The starting design is a helical minibinder of 67 residues, modelled against a nitrogen regulatory protein from Chitinibacteraceae. The structures described here, and every effect on binding, are computed rather than measured.

Target sequence: MVTHPMNIAELIKPETILLDLNVSTRNRLFEEIARKLEQQYGLNRDQIVKSLIAREELGSTALGLGMALPHARLKGLTEAKAVYVRTTLALPFDAPDGKPVSHVLALLVPERATEAHLQLLASVAQLFSDQDFRQRLRSCATPDAVYQLFQTSAQA

Starting design: SERERRIRRLEELLVRLHEIVKREGRVDAREAARRLGISVEEARRVRVIAYAFSPEELEELAEILRQ

Folding the sequences together gives this model.
Amino acid sequence: MVTHPMNIAELIKPETILLDLNVSTRNRLFEEIARKLEQQYGLNRDQIVKSLIAREELGSTALGLGMALPHARLKGLTEAKAVYVRTTLALPFDAPDGKPVSHVLALLVPERATEAHLQLLASVAQLFSDQDFRQRLRSCATPDAVYQLFQTSAQA
Amino acid sequence: SERERRIRRLEELLVRLHEIVKREGRVDAREAARRLGISVEEARRVRVIAYAFSPEELEELAEILRQ
Repeated sequence: MVTHPMNIAELIKPETILLDLNVSTRNRLFEEIARKLEQQYGLNRDQIVKSLIAREELGSTALGLGMALPHARLKGLTEAKAVYVRTTLALPFDAPDGKPVSHVLALLVPERATEAHLQLLASVAQLFSDQDFRQRLRSCATPDAVYQLFQTSAQA
Repeated sequence: SERERRIRRLEELLVRLHEIVKREGRVDAREAARRLGISVEEARRVRVIAYAFSPEELEELAEILRQ
């Protein structure tokens, strides 16, 4: 069986891009992410928060350089969902480089999508390791600009 | 594609680093670079990315790549 990585560009939507979110803790960030996913997709907010916290307790999902990739499997989910957040102020995330995080891409994946979700995680981590991409992401002023950046960057 | 090849290479490096850490404990970027056959800068990046994965996720990735 041939498995290809999912493309994050297919998962990012303007409706789930949150810019200049004013939160001060990782758990409050997770609550806002869950609220958005509930609003857009009818997903269970409490289940999302619990799942993200449980994964984070196994070790921080911060990538360094101001970026984090919180993620979790969600029971009942049929396809992956993503939320991009940029916070007003960088918040503590226990990053391996000691830097606080202001750019977050949260990923919720189906329980049975082990191969697909790991490859997706790796692909996003590779994208975030690109300095030009990070600089452009910081400069985006609107959700549509973020959406367009992912469309052009993740497919190349 | 080139993107797909870069992602696959990252996955392979993550799994190889994971196996080293399982056997020997943490290694710094210079030792990781030597063991993985990559630059110190790339090893530093791979080490940072690896922290975003849980040990269980890295084991799952290792099983996938063995197939």

The binder's first, third and fourth helices face the target. Binder residues Ile7, Leu10, Ile49, Phe53, Leu61 and Ile64 lie along the target helix that includes Leu118, Ala122 and Ala125. Beside them, binder Val48, Tyr51 and Ala52 meet target loops carrying Thr61, Leu63 and Pro96. Binder Glu57 and Glu60 form salt bridges with target Arg55 and Arg73, respectively, and binder Arg3 reaches the target's C-terminal end.

## Candidate 1: E56R

This change reverses the charge of Glu56, a residue in the binder's fourth helix with no lasting target contact. Predicted binding is essentially unchanged. Arg56 finds no steady partner either, which probably explains why either charge is tolerated. The starting design is kept.

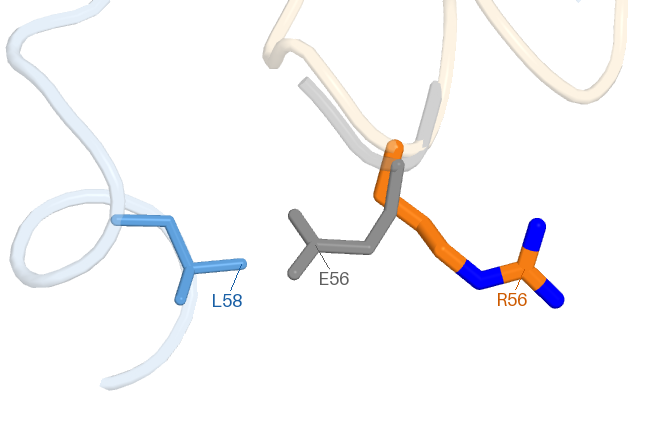
E56R near target Leu58, with the old side chain in gray, the new one in orange and target residues in blue. The close-ups each come from a single predicted structure, whose polar contacts are dashed; the text counts only contacts that most of the models share.

## Candidate 2: R3A and I49F

Arg3, in the binder's first helix, hydrogen-bonds to the backbone of target Ala154 and touches Ala156, while Ile49, in the third, rests on target Ala125. Replacing both is predicted to diminish binding sharply, and the binder cannot be placed reliably. A lost hydrogen bond or crowding by the larger ring could be responsible, but the pair does not separate them.

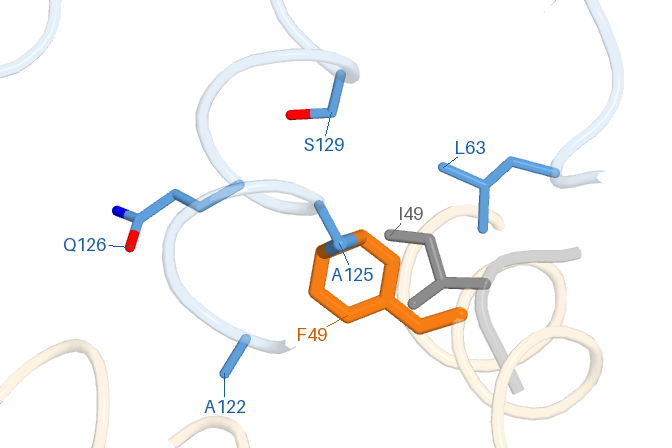
I49F with target Leu63, Ala122, Ala125, Gln126 and Ser129.

## Candidate 3: F53L and E57K

Phe53, in the loop between the binder's third and fourth helices, covers target Leu118, Leu121 and Ala122. Binder Glu57 pairs with target Arg55, hydrogen-bonds to His71 and touches Leu118. The candidate is a far poorer predicted binder, with no dependable pose. Lysine would bring a positive charge close to Arg55, and leucine offers less hydrophobic surface than phenylalanine, so either may contribute.

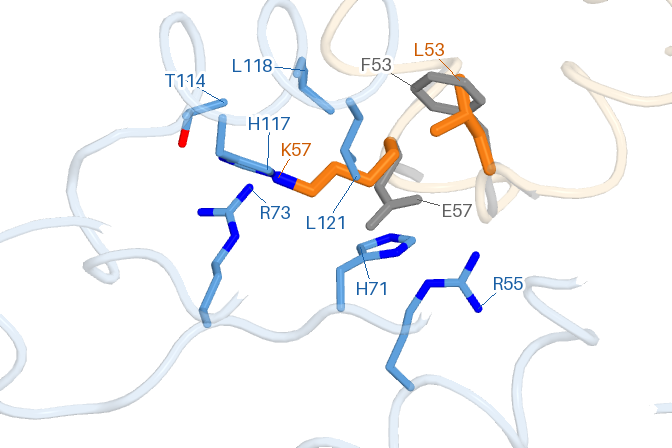
F53L and E57K, overlaid on the earlier pose, with target Arg55, His71, Leu118 and Leu121.

## Candidate 4: A52V and F53L

The same change at Phe53 is now paired with one at Ala52, in the binder's third helix, which lies against target Thr61 and Leu63 and hydrogen-bonds through its backbone to Arg55. Computed binding goes down steeply. Val52 retains alanine's contacts, but Leu53 reaches only Leu121, and binder Arg3 loses its hydrogen bond. An underfilled hydrophobic patch is a plausible cause, although strain from the branched valine cannot be excluded.

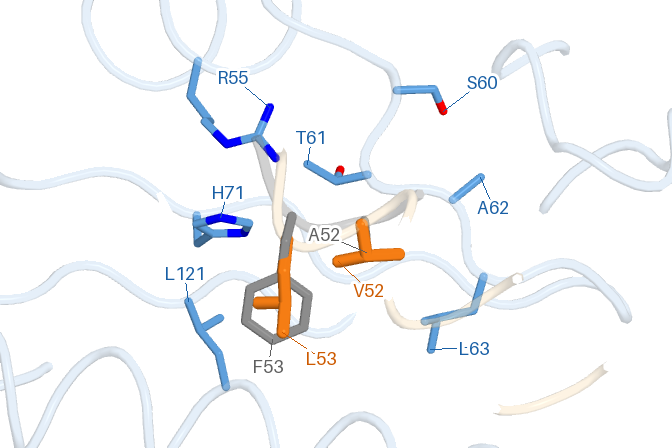
A52V and F53L with target Arg55, Thr61, Leu63 and Leu121.

## Candidate 5: I7V

Ile7, in the binder's first helix, touches target Ser123, and valine shortens it by one carbon. This is predicted to boost binding greatly. Val7 contacts Ala122 and Gln126 as well as Ser123. Binder Arg6 now meets Gln126, and binder Arg45 gains a hydrogen bond to the backbone of target Leu63, though some packing is lost, including that of Phe53 on Leu118. The smaller side chain probably lets the helices settle closer together. This becomes the best design so far.

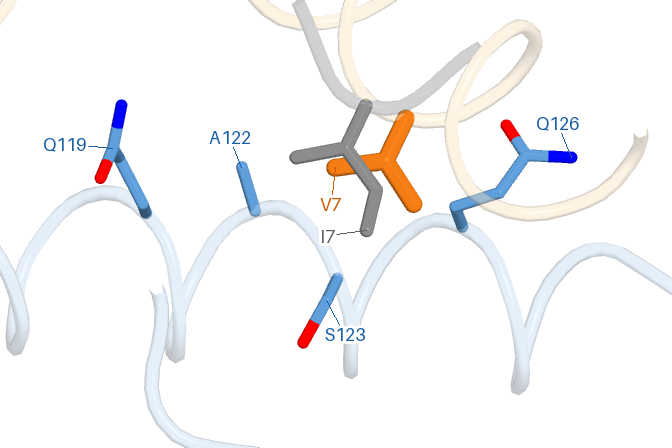
I7V with target Gln119, Ala122, Ser123 and Gln126.

## Candidate 6: V48A and E57R

In the Val7 design, Val48 of the binder's third helix lies against target Leu63 and Pro96, and Glu57 still engages target Arg55 and His71. With both replaced, predicted binding is severely reduced and the pose becomes uncertain. As with lysine earlier, a positive residue at position 57 would be expected to repel Arg55. Alanine also removes hydrophobic bulk, so charge may not be the whole explanation.

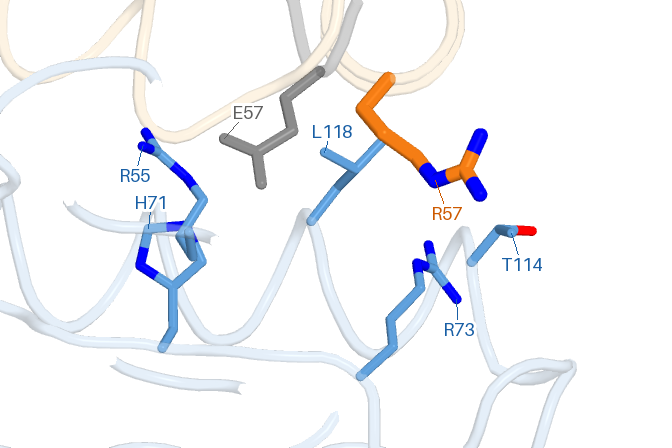
E57R with target Arg55, His71, Arg73, Thr114 and Leu118.

## Candidate 7: V7I and R45A

Val7, which touches target Ala122, Ser123 and Gln126, reverts to isoleucine. Alanine replaces Arg45, a third-helix residue that hydrogen-bonds to target Ser129 and the Leu63 backbone and lies against Leu65. The result is a poorer predicted binder. The pose shifts, Ile7 meets Gln119 and Ser123, and Ala45 only grazes Ser129. The reversion undoes a favorable change, so the cost of losing arginine cannot be judged separately.

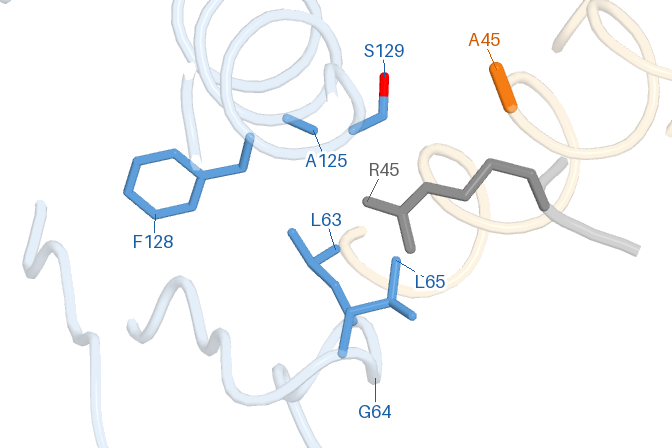
R45A with target Leu63, Gly64, Leu65 and Ser129.

## Candidate 8: R45F

Here Arg45 alone is replaced, exchanging the side chain that spans target Leu63, Leu65 and Ser129 for an aromatic one. Computed binding falls a long way. Phe45 touches only Ser129 and makes neither hydrogen bond, while binder Glu60 and Ile64 lose contact with target Leu118. The site appears to need polar groups that a phenyl ring cannot supply.

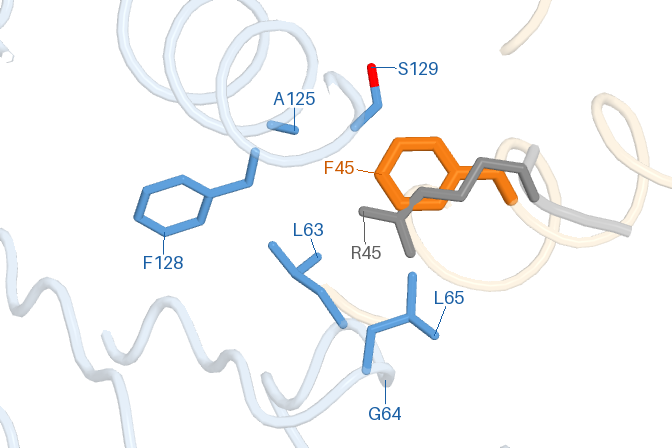
R45F with target Leu63, Leu65, Phe128 and Ser129.

## Candidate 9: E4D and R6Q

Both changes fall in the binder's first helix, where Glu4 touches target Ala156 and Arg6 lies against target Gln126. Predicted binding is reduced. Gln6 keeps its partner, but the shorter Asp4 has no steady contact, and distant packing on target Leu65 and Leu118 is partly lost. Aspartate's weaker preference for helices might matter, though neither change is isolated.

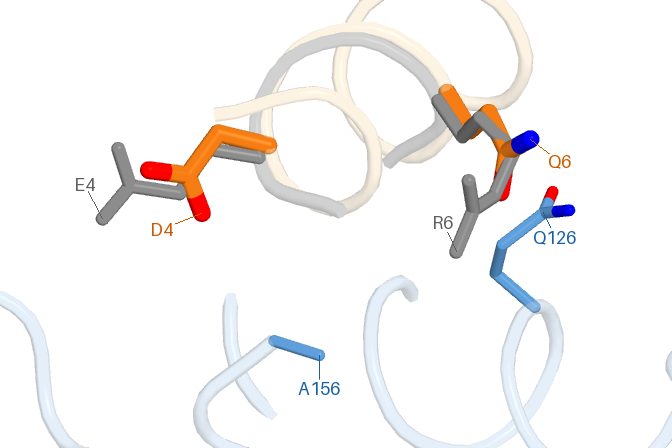
R6Q and E4D with target Gln126 and Ala156.

## Candidate 10: Y51H and I64L

Tyr51, in the binder's third helix, rests on target Pro96, and Ile64, in the fourth, contacts target Glu115 and Leu118. This candidate is a better predicted binder. His51 keeps a ring against the proline, Leu64 now meets Glu115 and Gln119, and binder Arg3 regains Ala156. Leucine generally suits helices better than isoleucine and may fit this surface more easily, but the gain belongs to the pair. Both changes join Val7 in the best design so far.

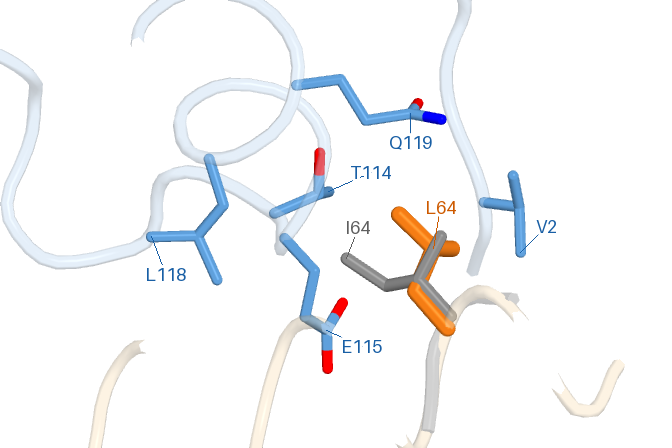
I64L with target Thr114, Glu115, Leu118 and Gln119.

## Candidate 11: R45K

Lysine preserves the positive charge of binder Arg45, which hydrogen-bonds to target Ser129 and the Leu63 backbone. The change is predicted to diminish binding. Lys45 makes only glancing contact with Ser129, and both hydrogen bonds disappear. Together with the alanine and phenylalanine variants, this suggests that charge is insufficient and that the site depends on arginine's reach and its several hydrogen-bond donors.

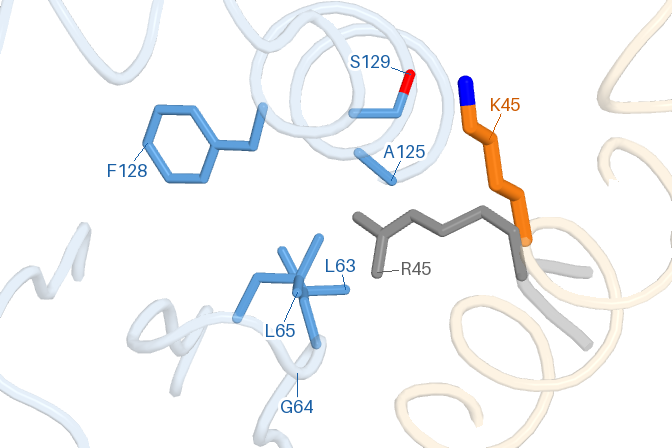
R45K with target Leu63, Gly64, Leu65 and Ser129.

## Candidate 12: I49F

Binder Ile49, which sits on target Ala125, again becomes phenylalanine, this time with no accompanying change. Computed binding goes down markedly. The ring spreads across Leu63, Ala125 and Ser129, while binder Arg45 loses its packing against Ser129. Wider contact is no benefit here, probably because the ring crowds its neighbor's site. Such crowding may also have affected candidate 2.

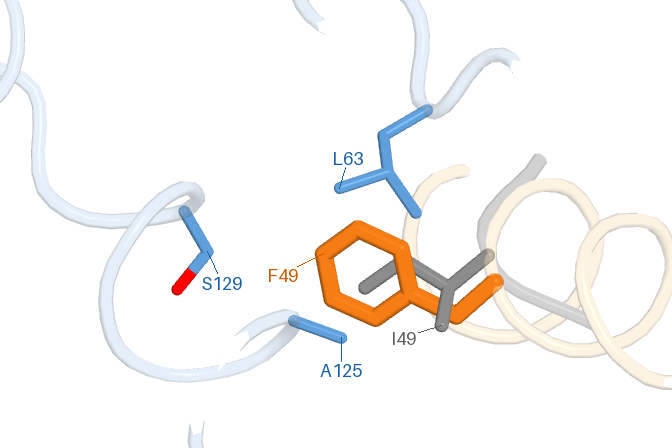
I49F with target Leu63, Ala125 and Ser129.

## Candidate 13: E4A and V48I

In the best design so far, binder Glu4 has no persistent target contact, and binder Val48 touches target Leu63 and Pro96. Predicted binding stays about level. Ala4 remains free of the target and Ile48 keeps valine's partners, suggesting room for an extra carbon beside these loops. Neither change is carried forward.

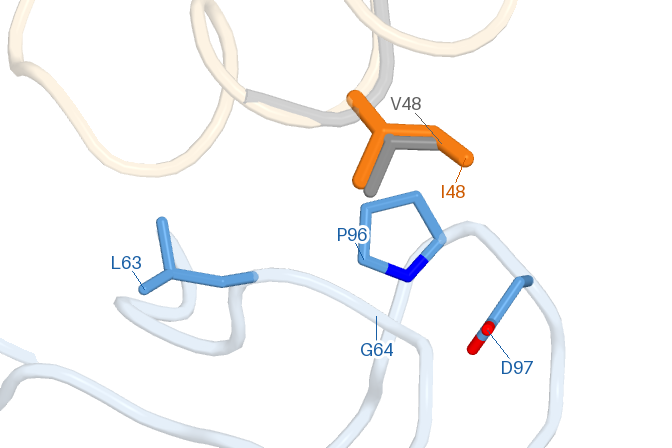
V48I with target Leu63, Gly64, Pro96 and Asp97.

## Candidate 14: L61V

Leu61, in the binder's fourth helix, rests against target Leu118. With valine in its place, the design is a much poorer predicted binder. Val61 still touches Leu118, but in the binder's first helix Arg3, Arg6 and Val7 lose contact with target Ala156, Gln126 and Ala122, respectively. The shorter, beta-branched residue may alter how the binder's helices sit together, although the local contacts do not establish this.

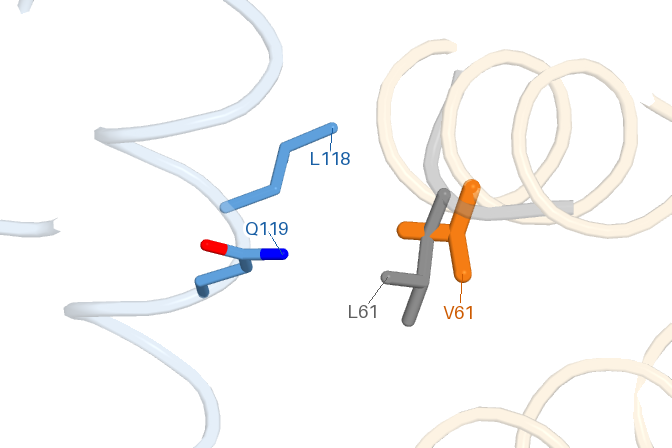
L61V with target Leu118 and Gln119.

## Candidate 15: R6M

Methionine removes the charge of binder Arg6, whose side chain lies along target Gln126. Computed binding hardly moves. Met6 makes the same contact, implying that a long side chain can serve here without being charged. That also makes charge loss a less likely explanation for candidate 9. Arg6 is retained.

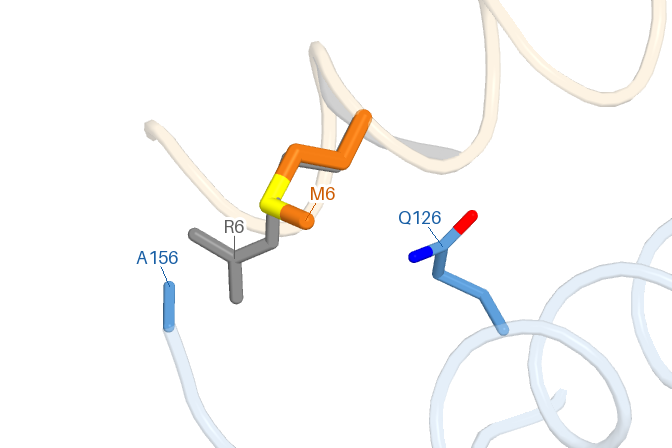
R6M with target Gln126 and Ala156.

## Candidate 16: F53N

Binder Phe53, now lying on target Leu121 and Ala122, is exchanged for a small polar residue. Predicted binding is drastically reduced, and no reliable pose emerges. Asparagine is poorly suited to covering these nonpolar side chains. Since both candidates carrying leucine also fared badly, the position probably needs size as well as hydrophobicity.

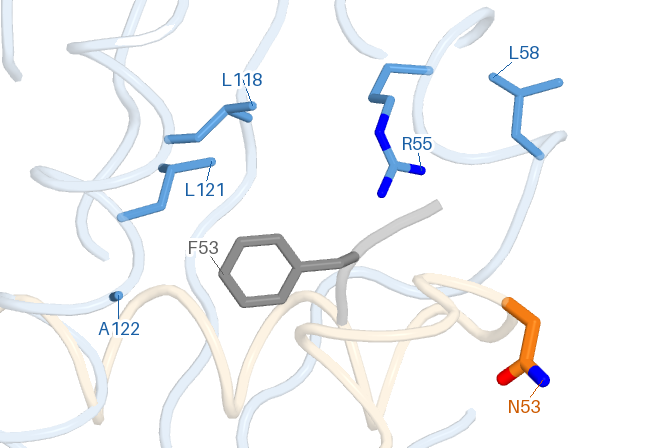
F53N, overlaid on the earlier pose, with target Arg55, Leu118, Leu121 and Ala122.

## Candidate 17: R26P and H51Y

Proline replaces Arg26, a binder loop residue without steady target contact, and His51, which rests on target Pro96, returns to tyrosine. The pair is predicted to diminish binding substantially. Pro26 stays clear of the target and Tyr51 still meets Pro96, although binder Arg45 loses packing on target Ser129. The contacts do little to explain so large a drop, which could reflect a constrained loop, the larger ring, or both.

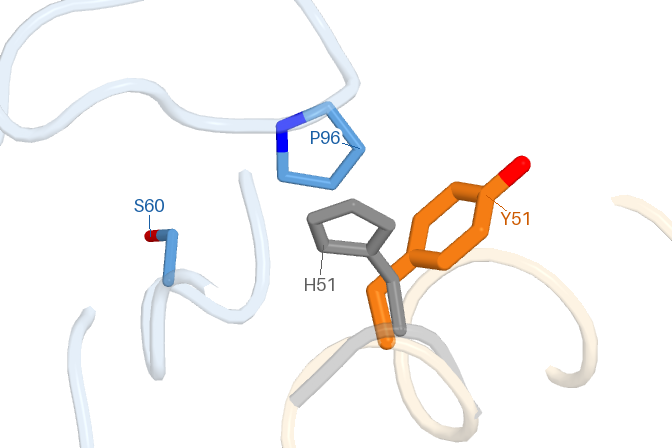
H51Y with target Ser60 and Pro96.

## The resulting design

The best design overall is candidate 10, which carries I7V, Y51H and I64L. It is a far better predicted binder than the starting design, and its interface is modelled with confidence.

Final sequence: SERERRVRRLEELLVRLHEIVKREGRVDAREAARRLGISVEEARRVRVIAHAFSPEELEELAELLRQ

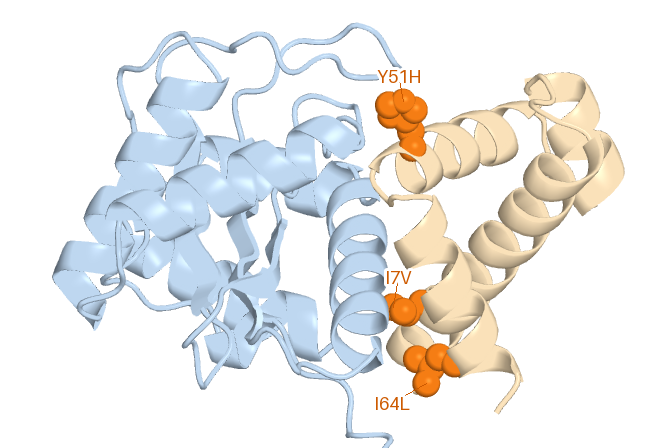
The final complex, with the target in pale blue, the binder in pale orange and the side chains that differ from the start as orange spheres.

For this target, the predictions favor closely fitted hydrophobic side chains along the helix from Leu118 to Ala125. On the binder, that means valine rather than isoleucine at position 7, isoleucine rather than phenylalanine at 49, phenylalanine at 53 and leucine rather than valine at 61. They also favor polar anchors on either side: binder Arg45 bonding to target Ser129 and the Leu63 backbone, and binder Glu57 facing target Arg55 and His71, although Glu57 was only changed alongside other residues. Binder His51 against target Pro96 and Leu64 against Glu115 and Gln119 are favored as a pair.

Binder positions 6 and 56 appear to allow some freedom, as do 4 and 48 for the substitutions alanine and isoleucine. The predictions argue against extra bulk at 7 or 49, a smaller or polar residue at 53, replacing the arginine at 45, and bringing a positive charge up to the target's Arg55.